# Antibody Fv mutants against a Burkholderiales DUF427 protein

The target was a DUF427 domain-containing protein from Burkholderiales, possibly a single domain of it.

Target sequence: MKAIWNGAVLADSDDIVVVGGDQYFPEAALQRTHTSFSNHRSSSERGQAHYLSLFVNGEFNADAVWFYPEPAEEYPELKGRVAFWKGVQIVD

Starting Fv, numbered sequentially along each chain: VH: EVQLVQSGAEVKKPGESLKISCKGSGYNFTDYDIGWVRQMPGKGLEWMGIIIAYISITRYSPSFQGQVTISADKSISTAYLQWSSLKASDTAMYYCARVDHFTGASDFWGQGTLVTVSS VL: DIQMTQSPSSLSASVGDRVTITCRASQSVGNNLNWYQQKPGKAPKLLIYAGSILQSGVPSRFSGSGSGTDFTLTISSLQPEDFATYYCQQVINTPFTFGQGTKVEVK

Predicted structure:
């Protein structure tokens, strides 16, 4: 699977975990060059989500990547993984 | 191994220009940001600014905006801090550090560059 | 700008003591807070990020707690190599300000 935004492949892996309809890529597969730190946090039954923003071809997409540095005990499979939203396309 | 190697100590006079460097190795330079930190003699750490090396976007502390220039040359994995006209009050240790995009934390630091500005 | 105030400014302790250092932010930073250790003549070293997450290679005697405005760094049993100056840093908004530092000295 590939995660694509604004003409760049942000991640490419066949090691995908699907939780709640969201595709979780290995953190190591993320193209970090296109990322930046985000202070945004949100909480849910999965734990506290942390975010990354994207820079691709001069365009900024705030908080378009999320991850759980310490996922809830019920979701250990999310540790070390990233997911995408806000117009990032997931393709096979 | 990850390393940040800074240029050597400088002894300058007021009004002179200076450009100091921070070269990263052992990692992909554009995967991280570079921050600059000042430490005046006997004082604490002061955040000066940060550069996103891939796109050369900088953010400065208001205290340093217009006082220094932060830049990078990603083709040689190097960040720079420069002054057009040094003041005696610029006498300090200057550190560079790489900043992790996931954490916002400075996980590896250069050894520091001592800048001395005196008449 | 967010001001970070550490307490105490300095303390004296013996090997084996439990050491507690506090950091207070002038406004909420969530958990966007890091802790660093600096020894004389050396660059700072990252200990804790995100308020409480231990950096790889840092001994488990170090721990961080707190969120919002009030944070604590704890050394559960002080070792000889822990005599140093400690700094908190917020990373919620630029400028990413440091606290003024807390010097931990031998008693």
């Amino acid at each position: 699977m590939k995660a694509i935004w604004n003409g760049a492949v942000l991640a490419d892996s066949d090691d995908i975990v699907v939780v709640g309809g969201d595709q979780y890529f290995p953190e190591a597969a993320l193209q970090r060059t296109h990322t930046s730190f985000s202070n945004h946090r949100s909480s849910s039954e999965r734990g506290q989500a942390h975010y990354l923003s994207l820079f691709v071809n001069g365009e900024f997409n705030a908080d378009a990547v999320w991850f759980y540095p310490e996922p809830a005990e019920e979701y250990p499979e999310l540790k070390g993984r990233v997911a995408f939203w806000k117009g990032v396309q997931i393709v096979d | 191994e990850v390393q940040l190697v800074q240029s050597g100590a400088e002894v300058k006079k007021p009004g002179e220009s200076l450009k100091i460097s921070c070269k990263g190795s052992g990692y992909n330079f554009t995967d991280y940001d570079i921050g600059w930190v000042r430490q005046m003699p006997g004082k604490g750490l002061e955040w000066m600014g940060i550069i996103i090396a891939y796109i050369s976007i900088t953010r400065y502390s208001p205290s340093f905006q217009g006082q220094v220039t932060i830049s990078a040359d990603k083709s040689i994995s190097t960040a720079y801090l420069q002054w057009s006209s040094l003041k005696a009050s610029d006498t300090a240790m200057y550190y560079c550090a790489r900043v992790d995009h996931f954490t916002g934390a400075s996980d590896f630091w250069g050894q520091g560059t001592l800048v001395t500005v005196s008449s | 700008d967010i001001q970070m105030t550490q307490s105490p400014s300095s303390l004296s302790a013996s090997v084996g003591d439990r050491v507690t250092i506090t950091c207070r932010a002038s406004q909420s930073v969530g958990n966007n807070l890091n802790w660093y250790q600096q020894k004389p003549g050396k660059a700072p070293k990252l200990l804790i990020y995100a308020g409480s997450i231990l950096q790889s290679g840092v001994p488990s005697r170090f721990s961080g707690s707190g969120s919002g405005t009030d944070f604590t760094l704890t050394i559960s049993s002080l070792q000889p190599e822990d005599f140093a100056t400690y700094y908190c840093q917020q990373v919620i908004n630029t400028p990413f300000t440091f606290g003024q530092g807390t010097k931990v000295e031998v008693k």

All structures and binding changes described here came from calculation, and none was observed in an experiment.

## Position 102 of CDR-H3

With the starting Fv as the template, heavy-chain F to Y at position 102 was predicted to be very harmful. F102 had nestled among the target's L30, L52, F67 and V82, with E27 and R32 also against it. The mutant could not be placed reliably. Tyrosine adds only a hydroxyl, but this largely nonpolar pocket probably had no room or partner for it.

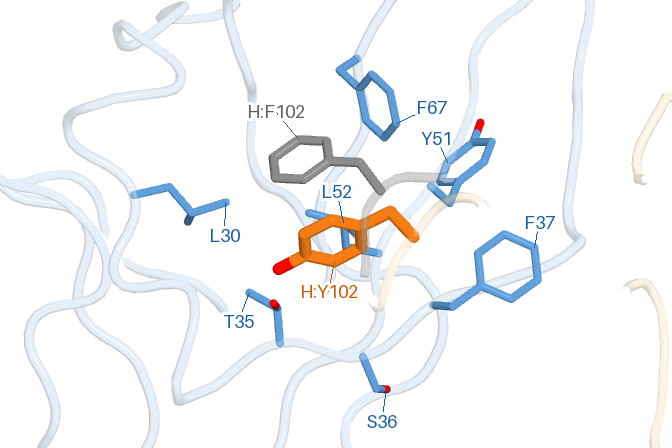
Heavy-chain F (gray) to Y (orange) at position 102, overlaid on the template's pose, with target residues including L30, L52 and F67 in blue. These views use one predicted model apiece and draw its polar contacts as dashes; the text follows the consensus of the predictions, so the two can differ.

Predicted affinity fell steeply with heavy-chain F to W at position 102, and again the binding mode was uncertain. Tryptophan is aromatic but wider than phenylalanine. Together, the two mutants suggested a pocket fitted closely to a plain phenyl ring.

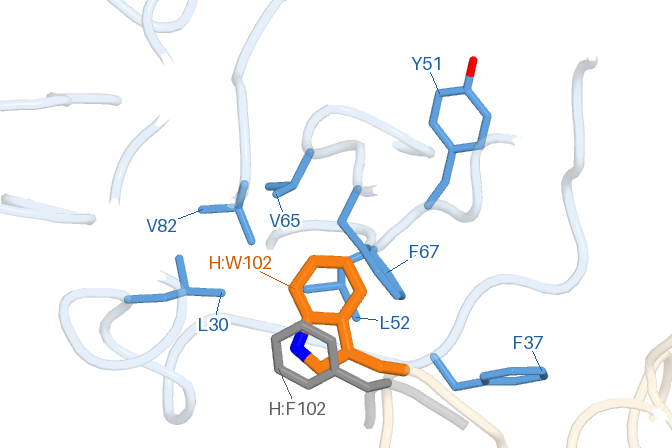
Heavy-chain F to W at position 102, overlaid on the template's pose among target L30, F37, L52, F67 and V82.

## The CDR-L1 and CDR-L2 side

Light-chain N to L at position 31 was strongly disfavored by the calculation. In CDR-L1, N31 had hydrogen-bonded to the target's R41 and Q48. Leucine is similar in size, but its side chain cannot form such bonds, and no dependable pose emerged. The site seemed to need the polar group just where asparagine held it.

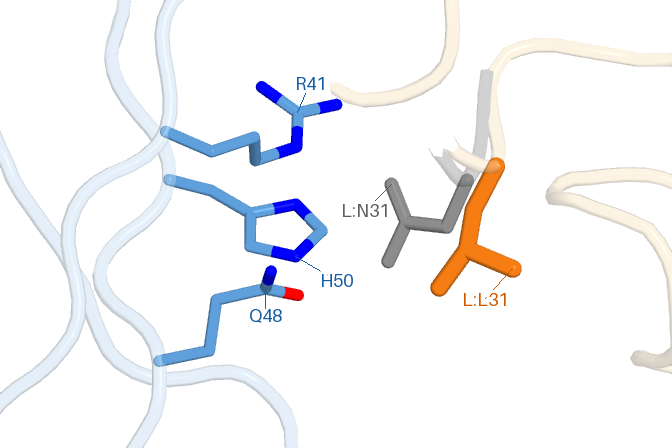
Light-chain N to L at position 31, with target R41, Q48 and H50.

The mutant with light-chain A to L at position 50 was expected to be a much weaker binder. This CDR-L2 alanine had only grazed the target's H50, and leucine made real contact with it. However, light-chain N32 lost its packing and backbone hydrogen bond with target N39, and light-chain I53 left target P69. The extra bulk probably pushed the neighboring residues off their partners.

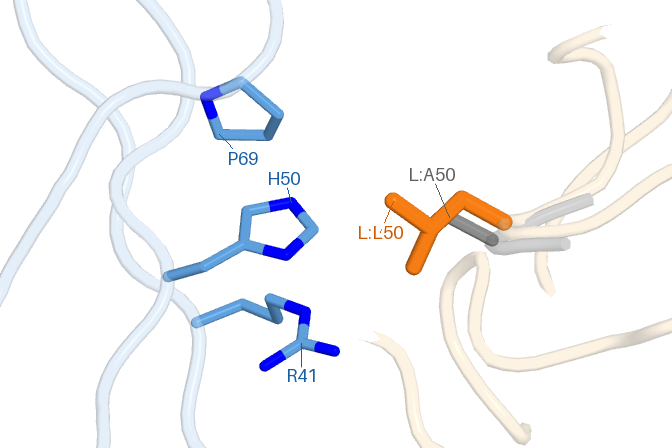
Light-chain A to L at position 50, near target R41, H50 and P69.

Light-chain I to D at position 53, also in CDR-L2, gave a far poorer predicted binder. Isoleucine had rested against the target loop residues P69 and E70, whereas aspartate found no lasting contact. The Fv shifted, picking up contacts at target S36, N39 and F55, while heavy-chain H101 lost its hydrogen bonds to the backbone of target R32 and T35. Losing the isoleucine's fit was a likely cause, perhaps compounded by repulsion from E70.

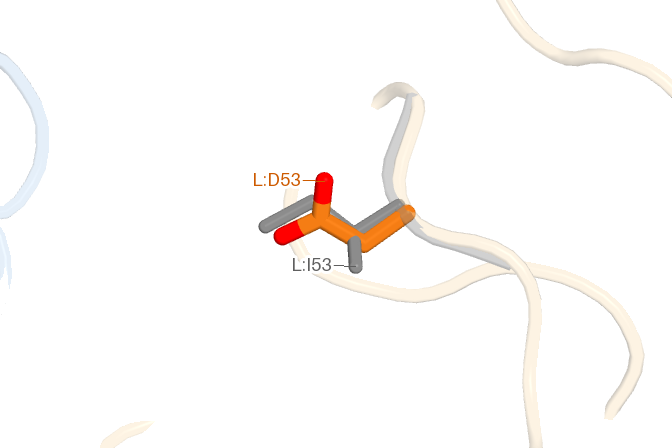
Light-chain I to D at position 53, with the template overlaid on the mutant's pose and no target residue near enough to draw.

## The heavy-chain loops near the target helix

Heavy-chain I to P at position 52 lowered predicted affinity sharply and left the pose in doubt. I52, in CDR-H2, had made no persistent contact with the target, so lost contacts did not explain the result. Proline restricts the backbone and lacks an amide hydrogen, and it may have distorted the loop.

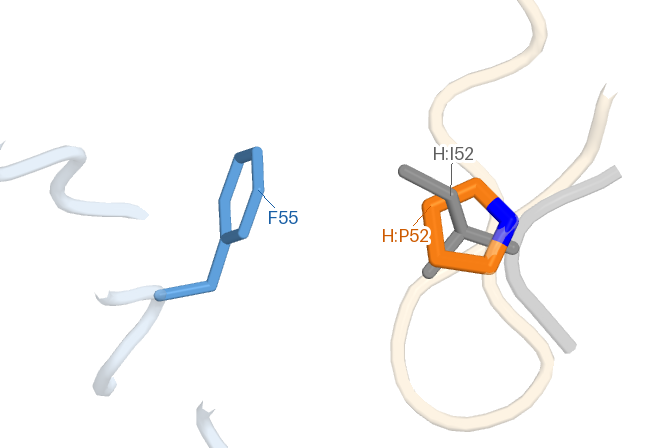
Heavy-chain I to P at position 52, with target F55.

The calculation heavily disfavored heavy-chain D to Y at position 100. This CDR-H3 aspartate had formed a salt bridge with R32 in the target's helix, and the mutant had no trustworthy pose. Tyrosine removed the charge and put a large ring close to heavy-chain H101 and F102. Either change could have been responsible.

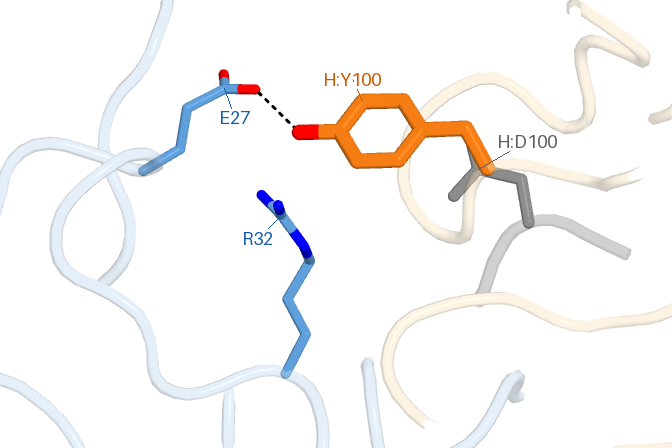
Heavy-chain D to Y at position 100, with target E27 and R32.

Heavy-chain Y to A at position 54 was predicted to be harmless, though it brought no gain and was not kept. The CDR-H2 tyrosine had lain against target T33 and H34, while alanine only brushed T33. That ring evidently contributed little despite its visible contacts.

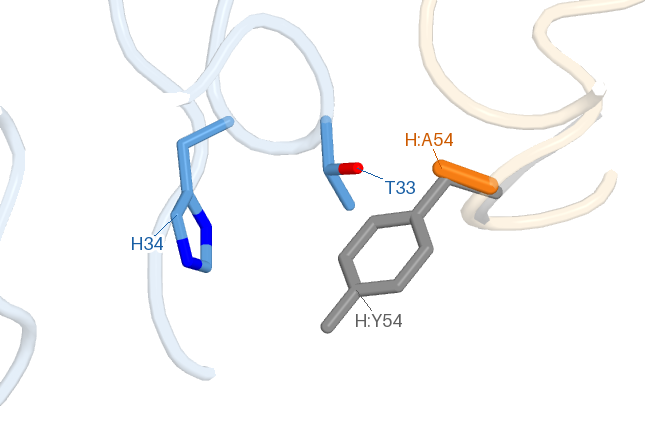
Heavy-chain Y to A at position 54, beside target T33 and H34.

## Light-chain contacts around R41, P69 and E70

Light-chain I to K at position 53 was predicted to do severe harm. A positive charge might in principle pair with target E70, but no convincing pose replaced the one in which isoleucine met P69 and E70. Since both charges had now fared badly, nonpolar fit appeared to matter more here than electrostatics.

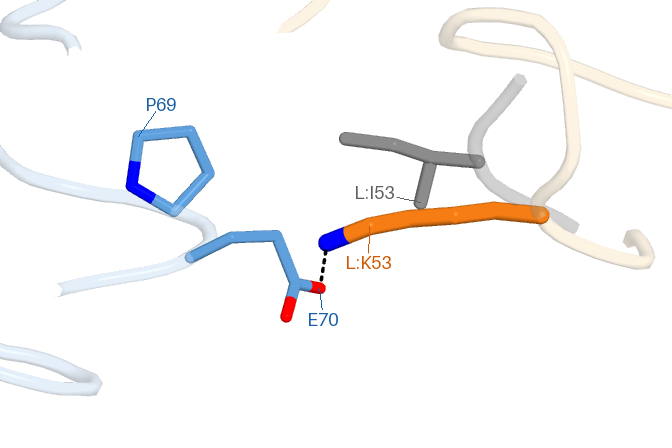
Light-chain I to K at position 53, with target P69 and E70.

With light-chain N to Q at position 31, predicted affinity dropped a long way. Glutamine kept the amide but, being one methylene longer, bonded to target E70 instead of R41 and Q48. Light-chain N32 came away from target N39, and light-chain I53 from P69. New packing by heavy-chain I52 on target S36 and light-chain F96 on target F37 did not compensate. Taken with the leucine mutant, this suggested that both polarity and length mattered.

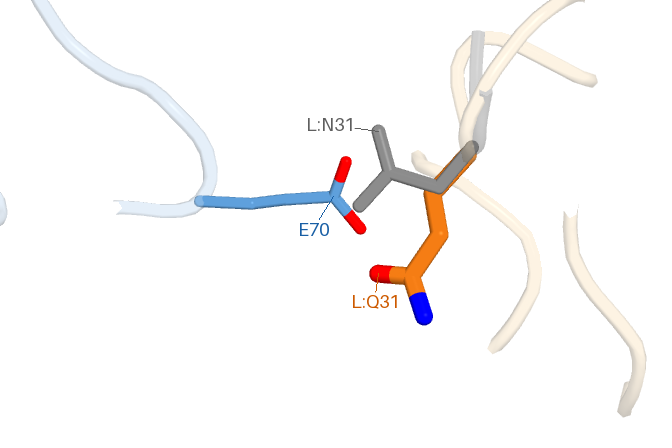
Light-chain N to Q at position 31 near target E70, with the template overlaid on the mutant's pose.

Light-chain I to V at position 53 also made a much poorer predicted binder, with no reliable pose. Valine keeps the branched, nonpolar character and is just one carbon smaller. Hydrophobicity alone therefore seemed insufficient, and the full reach of isoleucine may have been needed to meet target P69 and E70.

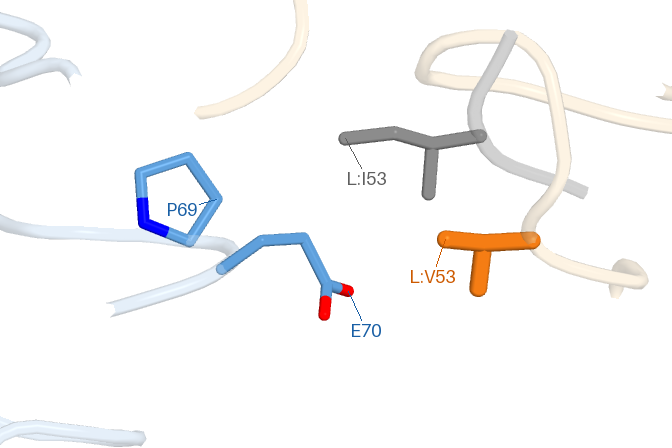
Light-chain I to V at position 53, with target P69 and E70.

## CDR-H3 and CDR-L3 along target residues 32 to 39

Heavy-chain H to V at position 101 was expected to weaken binding greatly. H101 had hydrogen-bonded to the backbone of target R32 and T35 and to the T35 side chain, while lying along T35 and S36. The mutant's placement was uncertain. A short nonpolar side chain probably could not replace an imidazole, which offers both a flat surface and hydrogen-bonding nitrogens.

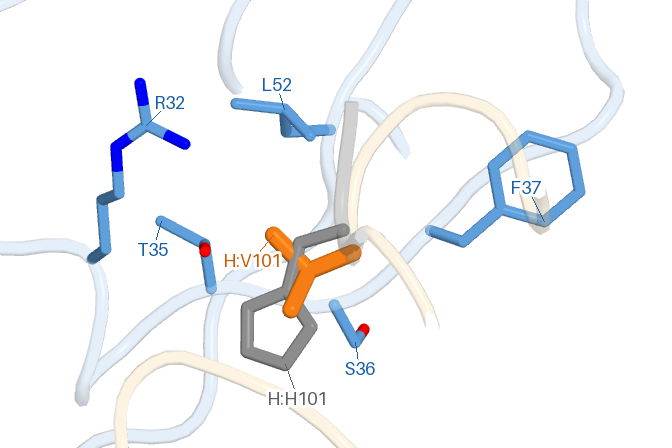
Heavy-chain H to V at position 101, overlaid on the template's pose beside target R32, T35, S36 and F37.

Light-chain I to D at position 92 was predicted to be helpful, and this mutant became the template. The CDR-L3 isoleucine had leaned on target N39 and made a backbone hydrogen bond to it. Aspartate kept that bond and exchanged the packing for a further hydrogen bond to N39. A carboxylate was plausibly a better match than a hydrocarbon for this polar loop residue.

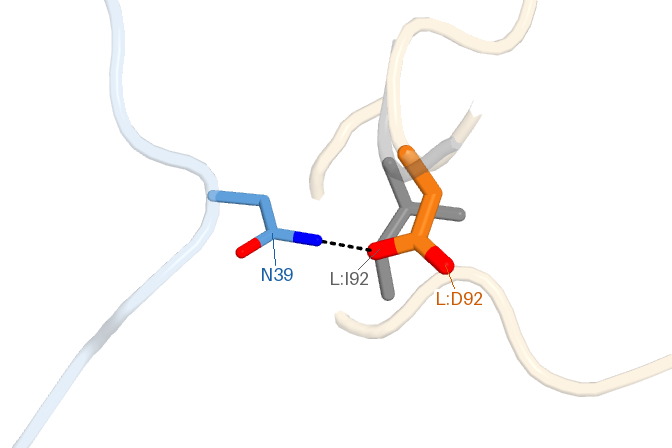
Light-chain I to D at position 92, with target N39.

On the new template, heavy-chain G to L at position 104 was strongly disfavored by the calculation. The CDR-H3 glycine had scarcely reached target F37. Leucine pressed against that ring, and the pose moved, bringing heavy-chain I50 and I52 onto it too. In exchange, heavy-chain H101 lost its bond to the target R32 backbone and its packing on T35, and light-chain N31 lost its bond to target R41. As at light-chain position 50, added bulk seemed to displace more valuable contacts.

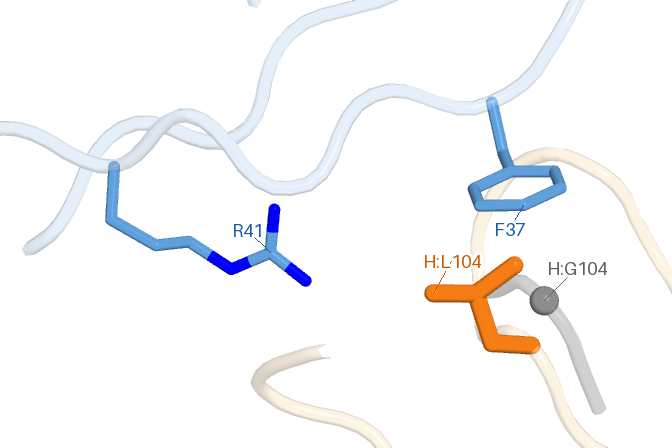
Heavy-chain G to L at position 104, with target F37 and R41.

## CDR-H2, CDR-L2 and CDR-H1

Predicted affinity rose with heavy-chain I to H at position 52, which joined light-chain D92 in the template. Where isoleucine had no stable partner, histidine hydrogen-bonded to the backbone of target T35. Heavy-chain Y32 gained a hydrogen bond to target R32, and heavy-chain I57 settled against target F55, while heavy-chain T30 and D31 gave up their bonds to target T33. Unlike proline, histidine could presumably reach the target strand without straining CDR-H2, although the surrounding rearrangement may have shared in the gain.

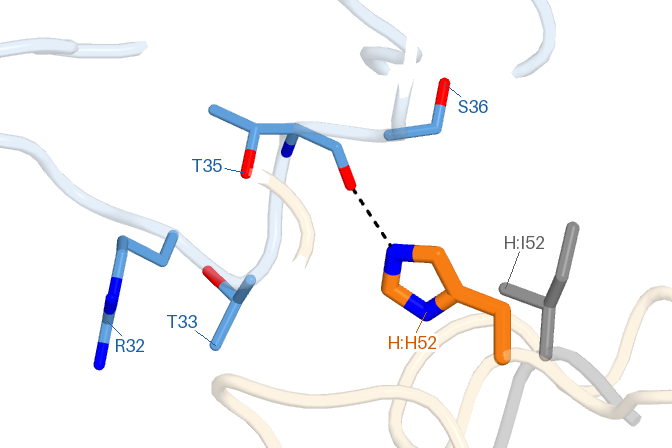
Heavy-chain I to H at position 52, with target R32, T33, T35 and S36.

Light-chain I to K at position 53, repeated on this template, was again expected to be a far weaker binder. This time lysine hydrogen-bonded to the backbone of target P69 and lay against E70, without forming a salt bridge. Heavy-chain T30 and D31 regained their bonds to target T33, but light-chain N31 lost target Q48 and light-chain N32 lost the N39 backbone. Lysine's own contacts apparently came at the expense of the CDR-L1 network.

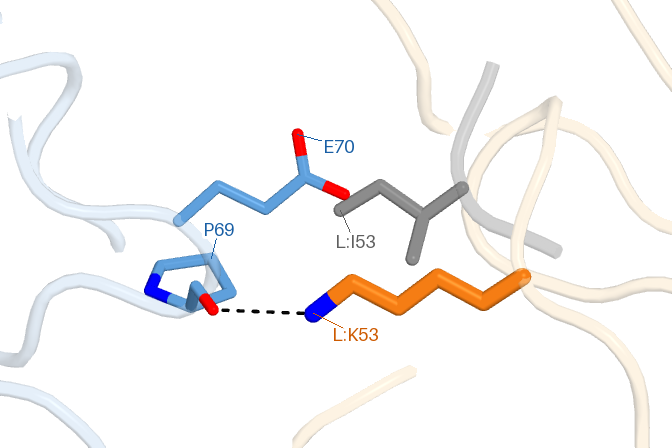
Light-chain I to K at position 53 in the updated template, with target P69 and E70.

Heavy-chain Y to D at position 32 left predicted affinity about level, so the template was retained. The CDR-H1 tyrosine had both hydrogen-bonded to target R32 and rested against it. Aspartate formed a salt bridge instead, and heavy-chain D100 recovered its own salt bridge to the same arginine. The charge pairs may simply have offset the lost ring contact and the cost of shedding water.

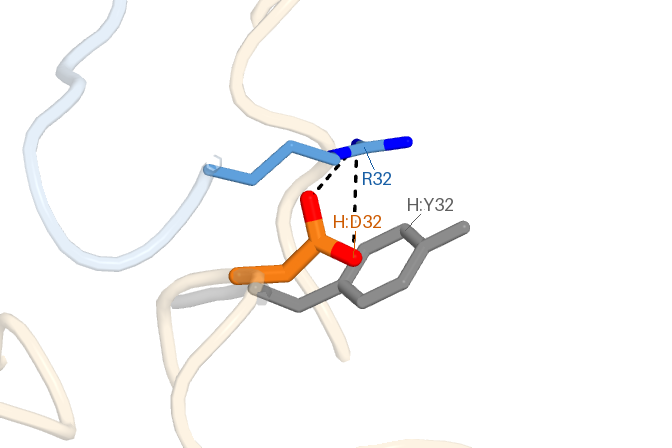
Heavy-chain Y to D at position 32, with target R32.

## The resulting interface

The best design carried light-chain I to D at position 92 and heavy-chain I to H at position 52. It was a far better predicted binder than the starting Fv, and its interface was modelled with confidence.

Final Fv: VH: EVQLVQSGAEVKKPGESLKISCKGSGYNFTDYDIGWVRQMPGKGLEWMGIIHAYISITRYSPSFQGQVTISADKSISTAYLQWSSLKASDTAMYYCARVDHFTGASDFWGQGTLVTVSS VL: DIQMTQSPSSLSASVGDRVTITCRASQSVGNNLNWYQQKPGKAPKLLIYAGSILQSGVPSRFSGSGSGTDFTLTISSLQPEDFATYYCQQVDNTPFTFGQGTKVEVK

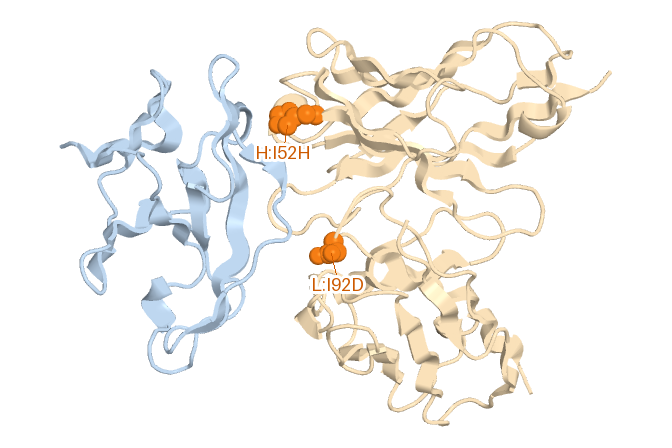
The whole final complex, with the target in pale blue, the Fv in pale orange and the side chains that differ from the start as orange spheres.

On the heavy chain, the predictions favored phenylalanine at position 102, in the pocket lined by target L30, L52, F67 and V82, and histidines at 101 and 52 to hydrogen-bond with the target backbone around T35. Target R32 was served about equally by tyrosine or aspartate at heavy-chain 32, and the ring at heavy-chain 54 was dispensable. Heavy-chain D100 was best left in place, although its salt bridge was absent from the final model.

On the light chain, they favored asparagine at 31 for target R41 and Q48, aspartate at 92 for target N39, and isoleucine at 53 for target P69 and E70. Light-chain N32, bonded to target N39 and R41, was never mutated, but lost its hold on N39 in several poorer predicted binders.

The calculations argued against larger rings at heavy-chain 102, tyrosine at heavy-chain 100, proline at heavy-chain 52, and nonpolar replacements at heavy-chain 101 or light-chain 31. They also disfavored a longer amide at light-chain 31, a charged or shorter residue at light-chain 53, and bulk at light-chain 50 or heavy-chain 104. Both predicted gains came from replacing an isoleucine with a polar side chain that found a hydrogen-bond partner on the target while the central contacts stayed in place.